Designing a minibinder against a bacterial DUF4255 protein

A tyrosine lies midway along a short stretch of strand in the target, a bacterial DUF4255 domain-containing protein. With the histidine next to it and a nearby helix bearing leucine and valine, it forms part of the site for an 82-residue minibinder.

Target sequence: MIAATSRTLAELLSRELAQISQEDISFEHPRIRRSYRPGLNLYCYHVQEVELHQADSCRWFNLTFLVSVIDHTRLGEQNLLSNVFVMLSQYEQLPDTFLDCTLQGYGAVQIRVCTQAPTESSLLWTVLCAPLQSALHVTLTVPYYLPQQVTLVP

Starting binder sequence: SSLRSILKSQLFLFYAENPDLNEEEMREYFEDMVRSLEEAFRNNPFEFGDGNEISEEEFEEIISDFREFFEYFLEFLREASQ

The two are predicted to dock like this:
């Protein structure tokens, strides 16, 4: 689920942003900083089950990623972040061509981009044990098979 | 409420990245998170709520809920390993 969603988001970003290839995308904890070349870091920090999508054979989850940018200059970071934001804002659902095969065939995979975290901003960085950084918050709604007796949300 | 959900996600995400961890290692991670949160609250309760102060009672409810979930999560891991 998480790895498949991370690959999907990386596929979208690398194919739609001319300046970013797959090699420029990392999946590290935000405490770890890439130091000196343009790039993106995708880190899932929130997993929340949505209410059932009817009587499906799978369960649906919101996975929220911290999408952070690294560049040599602040203007370069601002420019890259803006390009990511504008591109992601064009989508409400992901075409199958970007989806990892394990995510296909269950219904529409939705995507939402926000400039603000879903919780109080200072607490988020405390929970992540990471310095404040320029980032977008990207939520994908994805399917996963999980036995009904397993509850991950109270 | 989003804070509670995000904290619970950290346990799941940590295990997903480190599936070979045993119960003792997961407990160590959990206790380290709780200690970090408690220290943050003691040092600056005003920033803990992004400019809005939370009471000691509200903070302890958050931690209690998180601890209760952790014990449930350990049971889940024991069942998944069989």
């Amino acid at each position: 689920m998480i790895a498949a969603t991370s690959r999907t988001l990386a596929e979208l970003l690398s194919r739609e942003l001319a300046q970013i290839s797959q090699e420029d995308i990392s999946f590290e904890h935000p405490r770890i900083r890439r130091s000196y070349r343009p790039g993106l870091n995708l880190y899932c920090y929130h997993v929340q089950e949505v209410e059932l999508h009817q009587a499906d054979s799978c369960r649906w989850f919101n996975l929220t990623f911290l999408v952070s940018v690294i560049d040599h200059t602040r203007l370069g970071e601002q420019n890259l972040l803006s390009n990511v934001f504008v591109m992601l804002s064009q989508y409400e659902q992901l075409p199958d061509t970007f989806l990892d095969c394990t995510l296909q065939g269950y219904g529409a995979v939705q995507i939402r981009v926000c400039t603000q975290a879903p919780t109080e901003s200072s607490l988020l960085w405390t929970v992540l044990c990471a310095p404040l950084q320029s980032a977008l918050h990207v939520t994908l709604t994805v399917p996963y098979y999980l036995p009904q007796q397993v509850t991950l949300v109270p | 409420s989003s804070l509670r959900s995000i904290l619970k996600s950290q346990l799941f995400l940590f295990y997903a990245e480190n599936p070979d961890l045993n119960e003792e290692e997961m407990r160590e991670y959990f206790e380290d998170m709780v200690r970090s949160l408690e220290e943050a609250f003691r040092n600056n309760p005003f920033e803990f709520g992004d400019g809005n102060e939370i009471s000691e009672e509200e903070f302890e409810e958050i931690i209690s809920d998180f601890r209760e979930f952790f014990e449930y999560f350990l049971e889940f891991l024991r069942e998944a390993s069989q």

Every structure and effect here is computed, with designs judged at their predicted interface and nothing measured.

At the start, the binder's first helix lies along target Y45, H46 and V47 and reaches target L123 and V127, while its third helix meets the target's tail around L152. Mutations always refer to the binder. Each variant is made from, and compared with, the incumbent, meaning the best design so far.

1. What happens with S2->Y, S5->N and L13->F in the first helix, plus Y72->L in the third? Prediction: the variant underperforms badly in silico and cannot be placed reliably on the target. In the incumbent, binder L13 rests against target I2, C44, Y45 and V47, while binder S2, S5 and Y72 all make hydrogen bonds across the interface. Crowding by the new rings or disruption of those bonds could be responsible. The starting design stays.

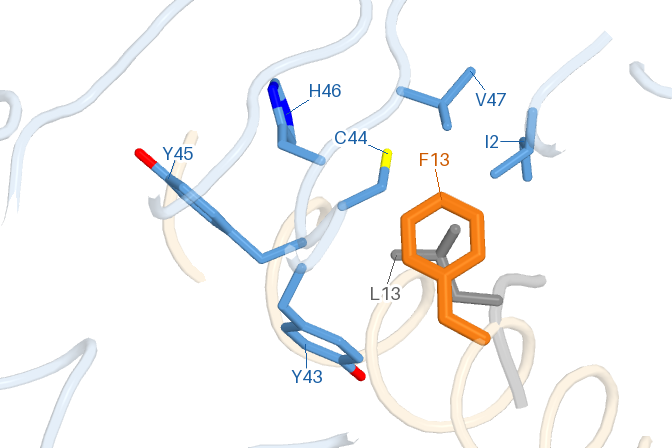
L13->F is shown near target I2, Y45 and V47, with the old side chain gray, the new one orange and target residues blue. The close-ups each come from a single predicted structure, whose polar contacts are dashed; the description keeps to bonds found in a majority of the models.

2. How do S2->Q and E17->D, at opposite ends of the first helix, fare? Prediction: the effect is positive, and both are carried forward. Binder Q2 still lies against target P118, though without serine's hydrogen bond to its backbone. The shorter D17 gives up a faint contact with target Y43. These small losses do not explain the improvement.

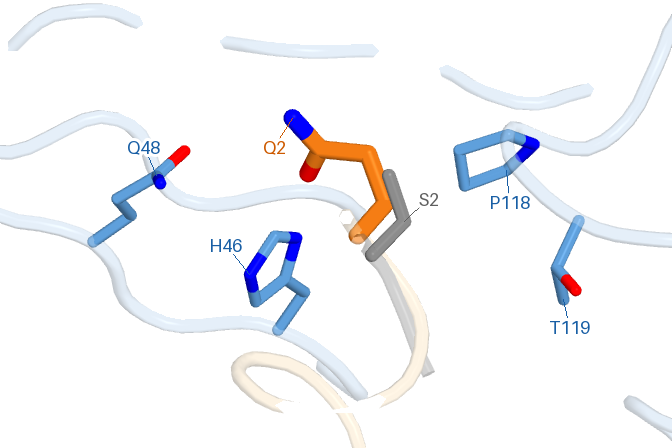
S2->Q is shown beside target H46, P118 and T119.

3. What follows from L3->I, S5->A, I6->V and L13->Y, all in the first helix? Prediction: a large negative effect, with no dependable binding arrangement, so the incumbent stands. Alanine cannot reproduce the side-chain hydrogen bond of binder S5 to target H46, and valine shortens a residue that touches target Y45. Tyrosine brings a bulky, polar-tipped ring where leucine meets target C44, Y45 and V47. Any of these may contribute.

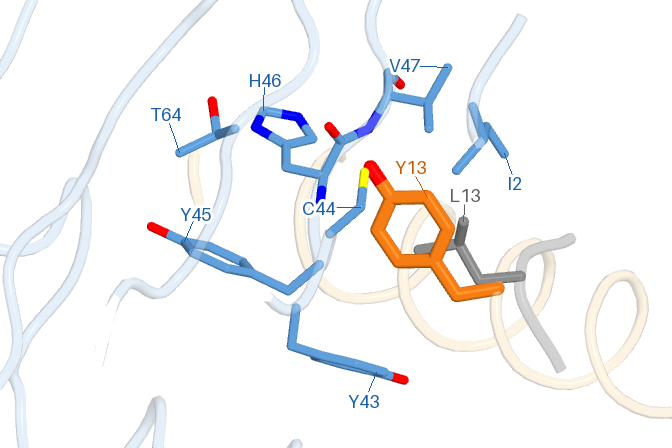
L13->Y is shown near target C44, Y45 and V47, with the variant laid onto the earlier design's pose.

4. Do the first-helix neighbours Y15->W and A16->E make a difference? Prediction: the variant is about level with the incumbent and is not kept. Neither tyrosine nor tryptophan at binder position 15 engages the target consistently, and the new E16 only grazes target I2. So little change at the interface fits the neutral result.

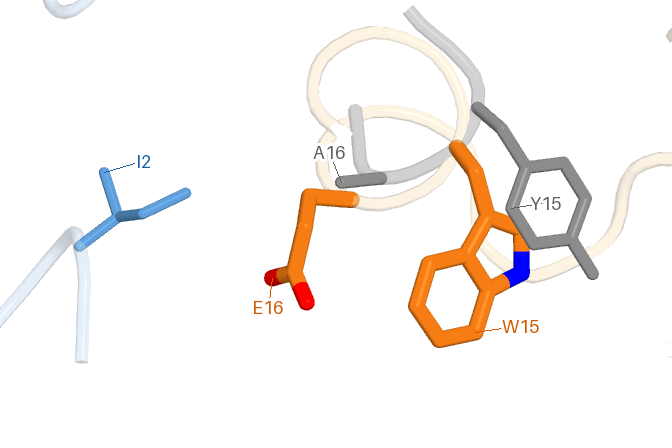
A16->E and Y15->W are shown with target I2.

5. What about Q10->L, L13->I and A16->E in the first helix, with E31->D in the second? Prediction: this variant outperforms in silico and becomes the incumbent. Binder L10 trades a hydrogen bond to the backbone of target Y45 for nonpolar contact with Y45 and L128, while keeping target V127. Binder I13 retains leucine's strand contacts and, like E16, reaches target I2; binder D31 stays out of the interface. Elsewhere, binder Y29 gains a hydrogen bond to target H29, and binder L37 meets target V127. Fuller hydrophobic burial is a plausible cause, though no single mutation can take the credit.

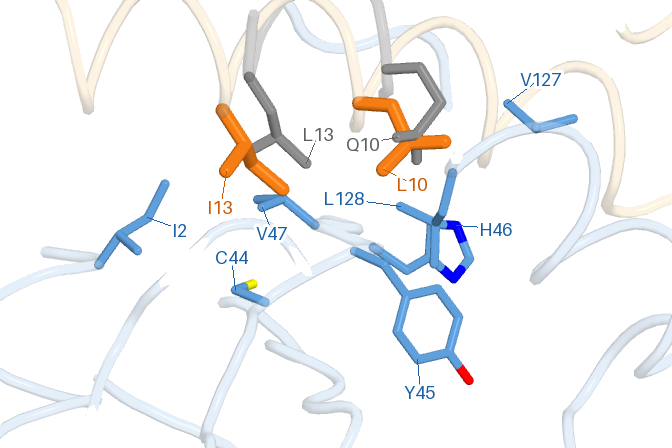
L13->I and Q10->L are shown among target I2, Y45, V47, V127 and L128.

6. How does the design respond to I6->L in the first helix and F46->L in a loop? Prediction: the effect is strongly negative, the binder's placement becomes uncertain, and neither is kept. Binder I6 sits against target Y45, H46 and T119, whereas binder F46 has no lasting contact. Leucine matches isoleucine in size but branches differently, so shape may matter here, although the loop mutation could also act through the binder's own fold.

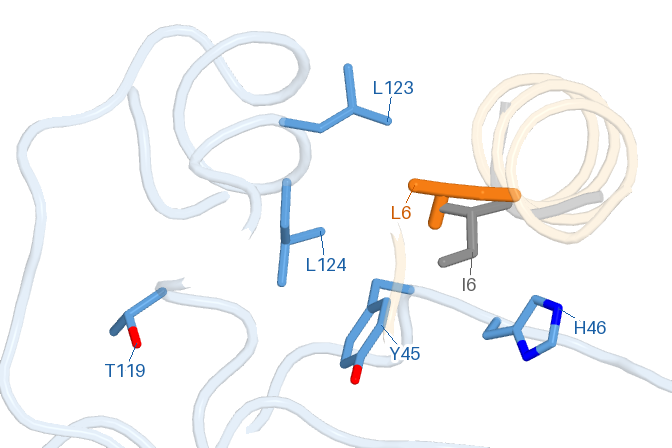
I6->L is shown beside target Y45, H46 and T119.

7. What do Y29->N in the second helix and F48->L in the loop do? Prediction: the pair underperforms by a wide margin in silico and is dropped. Binder N29 loses the hydrogen bond to target H29, presumably for lack of reach. Binder L48 merely brushes target E120, where phenylalanine lay against L123. Binder F46 takes up contact with target L123, but binder I6 loses target Y45, suggesting that the disturbance spreads beyond the mutated sites.

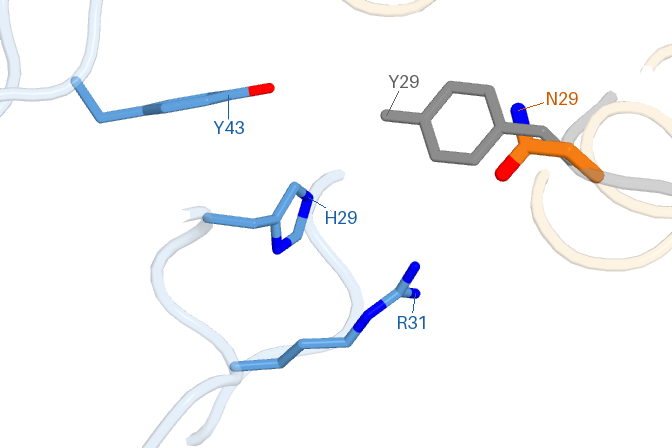
Y29->N is shown near target H29, R31 and Y43.

8. What if L7->W and F12->I in the first helix join M33->F and S36->N in the second? Prediction: a large negative effect, with no trustworthy complex, leaves the incumbent in place. Binder L7 and M33 both touch target V127, so enlarging them together may overfill that space. Isoleucine may also cover target I2 and L152 less well than binder F12 does. The role of binder position 36, beside target T126, cannot be separated out.

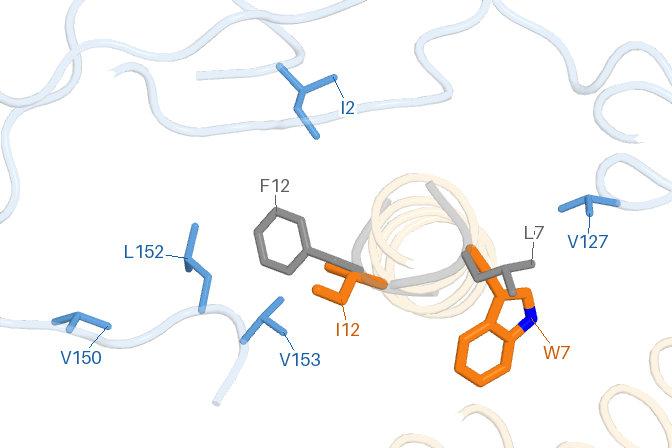
F12->I and L7->W are shown with target I2, V127 and L152.

9. Where do the adjacent first-helix mutations F12->L and I13->M lead? Prediction: the variant heavily underperforms in silico, finds no clear seat on the target and is discarded. Binder F12 spans target I2 and L152, while binder I13 fits against I2 and the target strand. Both replacements are hydrophobic, which suggests that the flat ring, the compact branched side chain or both supply a fit that greasiness alone cannot.

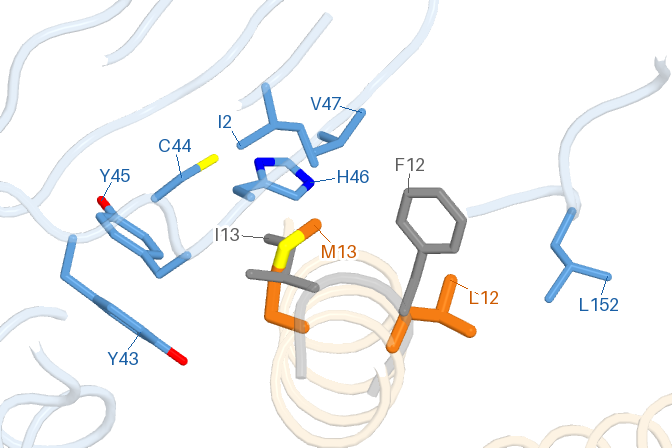
I13->M and F12->L are shown beside target I2, Y45, V47 and L152.

10. How does S5->D in the first helix fare with loop mutations F46->L and E47->I and third-helix F73->M? Prediction: the effect is sharply negative and the docking unreliable, so nothing is retained. Binder S5 hydrogen bonds to target H46, and binder E47 to target S122. The variant puts a charge at the former site and removes the polar group at the latter. Binder F46 and F73 lack stable target contacts, though they might support the fold.

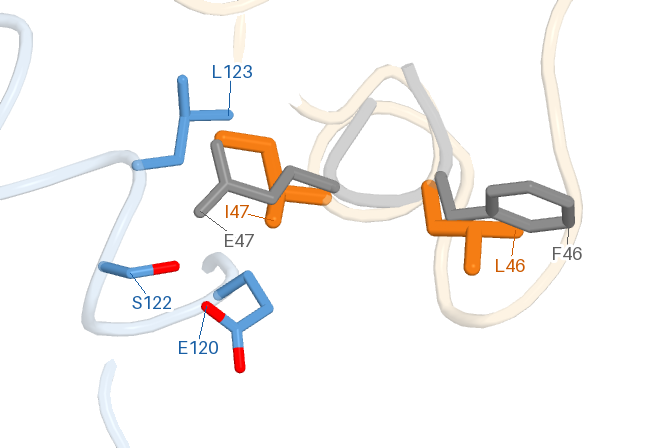
E47->I and F46->L are shown near target E120, S122 and L123.

11. What comes of Q2->L, F12->R and I13->M in the first helix, with F48->V in the loop? Prediction: the variant greatly underperforms in silico, with no well-defined position on the target, and the incumbent holds. Arginine puts a charge where binder F12 meets nonpolar target I2 and L152, and valine may be too short to reach target L123. The contacts of binder Q2 with target P118 and of binder I13 with the strand are also at stake, so the cause remains open.

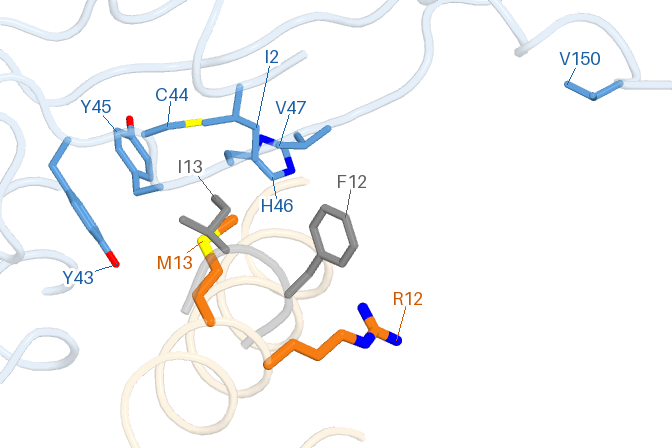
I13->M and F12->R are shown with target I2, Y45, V47 and V150.

12. What is the effect of D17->L in the first helix, L21->A in a loop, S36->N in the second helix and Y72->Q in the third? Prediction: it is strongly positive, and all four enter the incumbent. Where aspartate only skims target Y43, binder L17 settles against both Y43 and I2. Binder N36 keeps serine's contact with target T126, and binder Y29 now leans on target H29. Binder positions 21 and 72 have no regular target partner before or after. Extending the first helix's hydrophobic face is a likely explanation, but this variant does not isolate it.

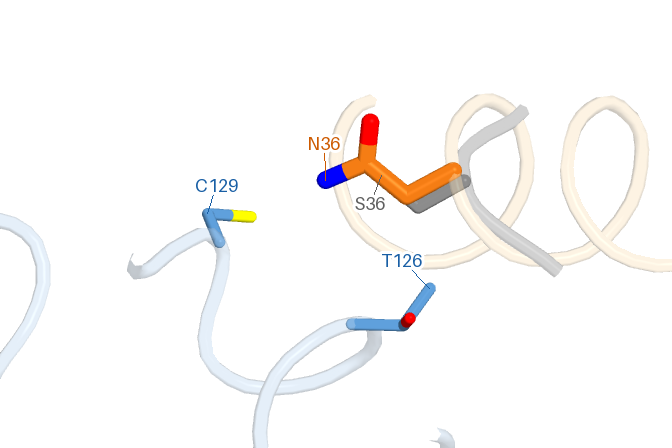
S36->N is shown beside target T126 and C129.

13. How do first-helix E16->I, second-helix N36->M and A40->K, and the loop's F48->A combine? Prediction: they underperform severely in silico and are set aside. Binder M36 adds target C129, and binder K40 hydrogen bonds to target S122. However, binder A48 loses target L123, binder E47 loses its own bond to S122, and target I2 slips away from binder F12 while scarcely meeting I16. The new contacts apparently fail to repay the lost ones.

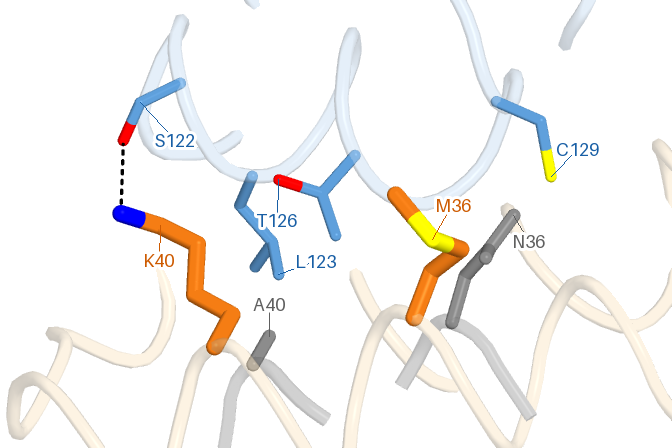
N36->M and A40->K are shown with target S122, L123, T126 and C129.

14. What happens when E47->I in the loop accompanies E57->A in the third helix? Prediction: the effect is negative, so the incumbent is unchanged. Binder I47 still touches target L123 but lacks glutamate's hydrogen bond to target S122. Binder N36 shifts from target T126 to C129, and binder F69 picks up target L152. As binder position 57 makes no sustained contact, the lost bond is the simplest explanation, though an indirect effect is possible.

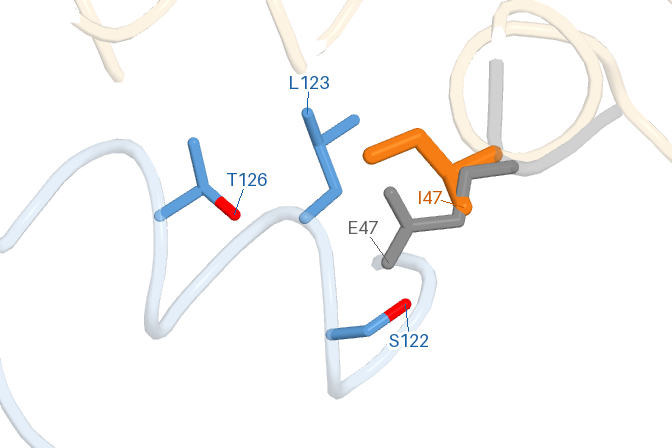
E47->I is shown near target S122, L123 and T126.

15. What about K8->R, L10->F and I13->M in the first helix, with F69->L in the third? Prediction: a large negative effect and an unresolved binding mode rule the variant out. Binder L10 nestles among target Y45, V127 and L128, where a ring may be too bulky, and flexible methionine may follow the target strand less snugly than I13. Binder K8 touches target P154 and binder F69 has no consistent partner, but neither mutation can be cleared of blame.

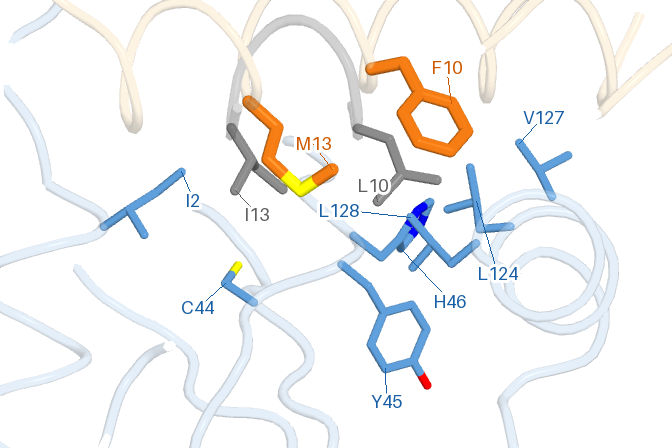
I13->M and L10->F are shown among target I2, Y45, V127 and L128.

16. How does the first helix take Q2->R, I6->M, L7->E and L10->I? Prediction: the variant underperforms drastically in silico, cannot be positioned with confidence and is not adopted. Glutamate puts a charge where binder L7 covers target V127, which is probably costly. Binder I6 and L10, both against target Y45, change shape at the same time, while binder Q2 has only a glancing contact with target H46 to lose.

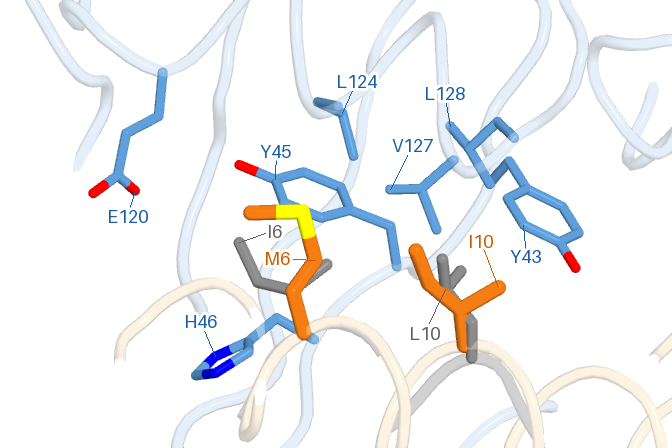
L10->I and I6->M are shown beside target Y45, H46, V127 and L128.

17. What results from S9->Y, I13->E and L17->Q in the first helix, with F48->L in the loop? Prediction: the effect is deeply negative, no convincing complex emerges, and the incumbent remains. Small binder S9 lies against target H46 and hydrogen bonds to the backbone of target V47, probably leaving little room for tyrosine. Binder E13 and Q17 make the surface facing target I2 and Y43 polar, and the loop loses its ring beside target L123. Several liabilities may add together.

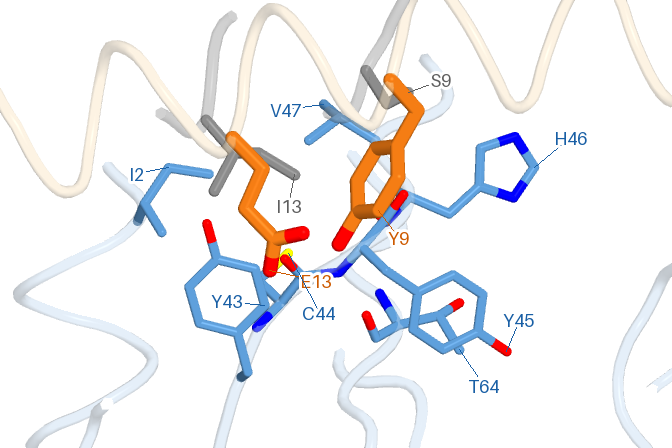
I13->E and S9->Y are shown near target I2, Y45, H46 and V47, with the variant laid onto the earlier design's pose.

The best design overall is variant 12, which far outperforms the start in silico and has a confidently predicted interface. Relative to the start, it carries S2->Q, Q10->L, L13->I, A16->E, E17->L, L21->A, E31->D, S36->N and Y72->Q.

Final binder sequence: SQLRSILKSLLFIFYELNPDANEEEMREYFDDMVRNLEEAFRNNPFEFGDGNEISEEEFEEIISDFREFFEQFLEFLREASQ

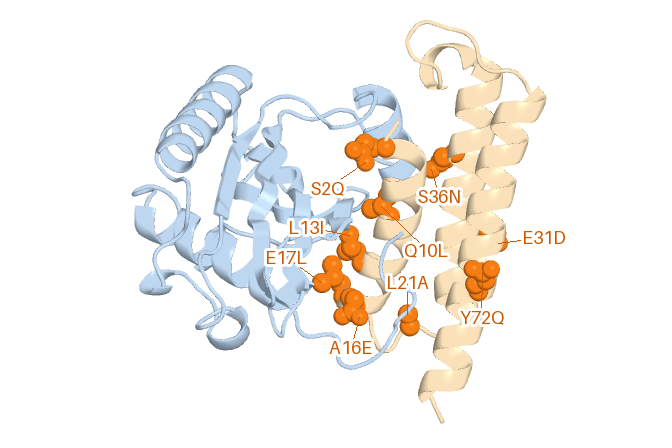
The final complex is shown with the target pale blue, the binder pale orange and side chains that differ from the start as orange spheres.

The predictions favor a first helix with a branched, aliphatic face: binder I6 and L10 against target Y45, binder L7 against target V127, binder I13 along the strand, and binder L17 against target I2 and Y43. Beside this face, they favor small serines at binder positions 5 and 9, hydrogen bonding to target H46 and the V47 backbone, and an aromatic F12 between target I2 and L152.

Around that core, binder M33 and L37 add nonpolar cover for target V127, and binder F48 supplies a ring for target L123. Polar partners complete the modelled interface, pairing binder Y29 with target H29, binder D32 with target R31 in a salt bridge, and binder E47 with target S122.

The predictions disfavor variants with rings at binder positions 7, 9, 10 or 13, charges at 7, 12 or 13, methionine at 13, or smaller side chains at 29 or 48. Because every variant combines mutations, these preferences are inferences, but together they suggest that predicted binding depends on side-chain shape as well as hydrophobicity.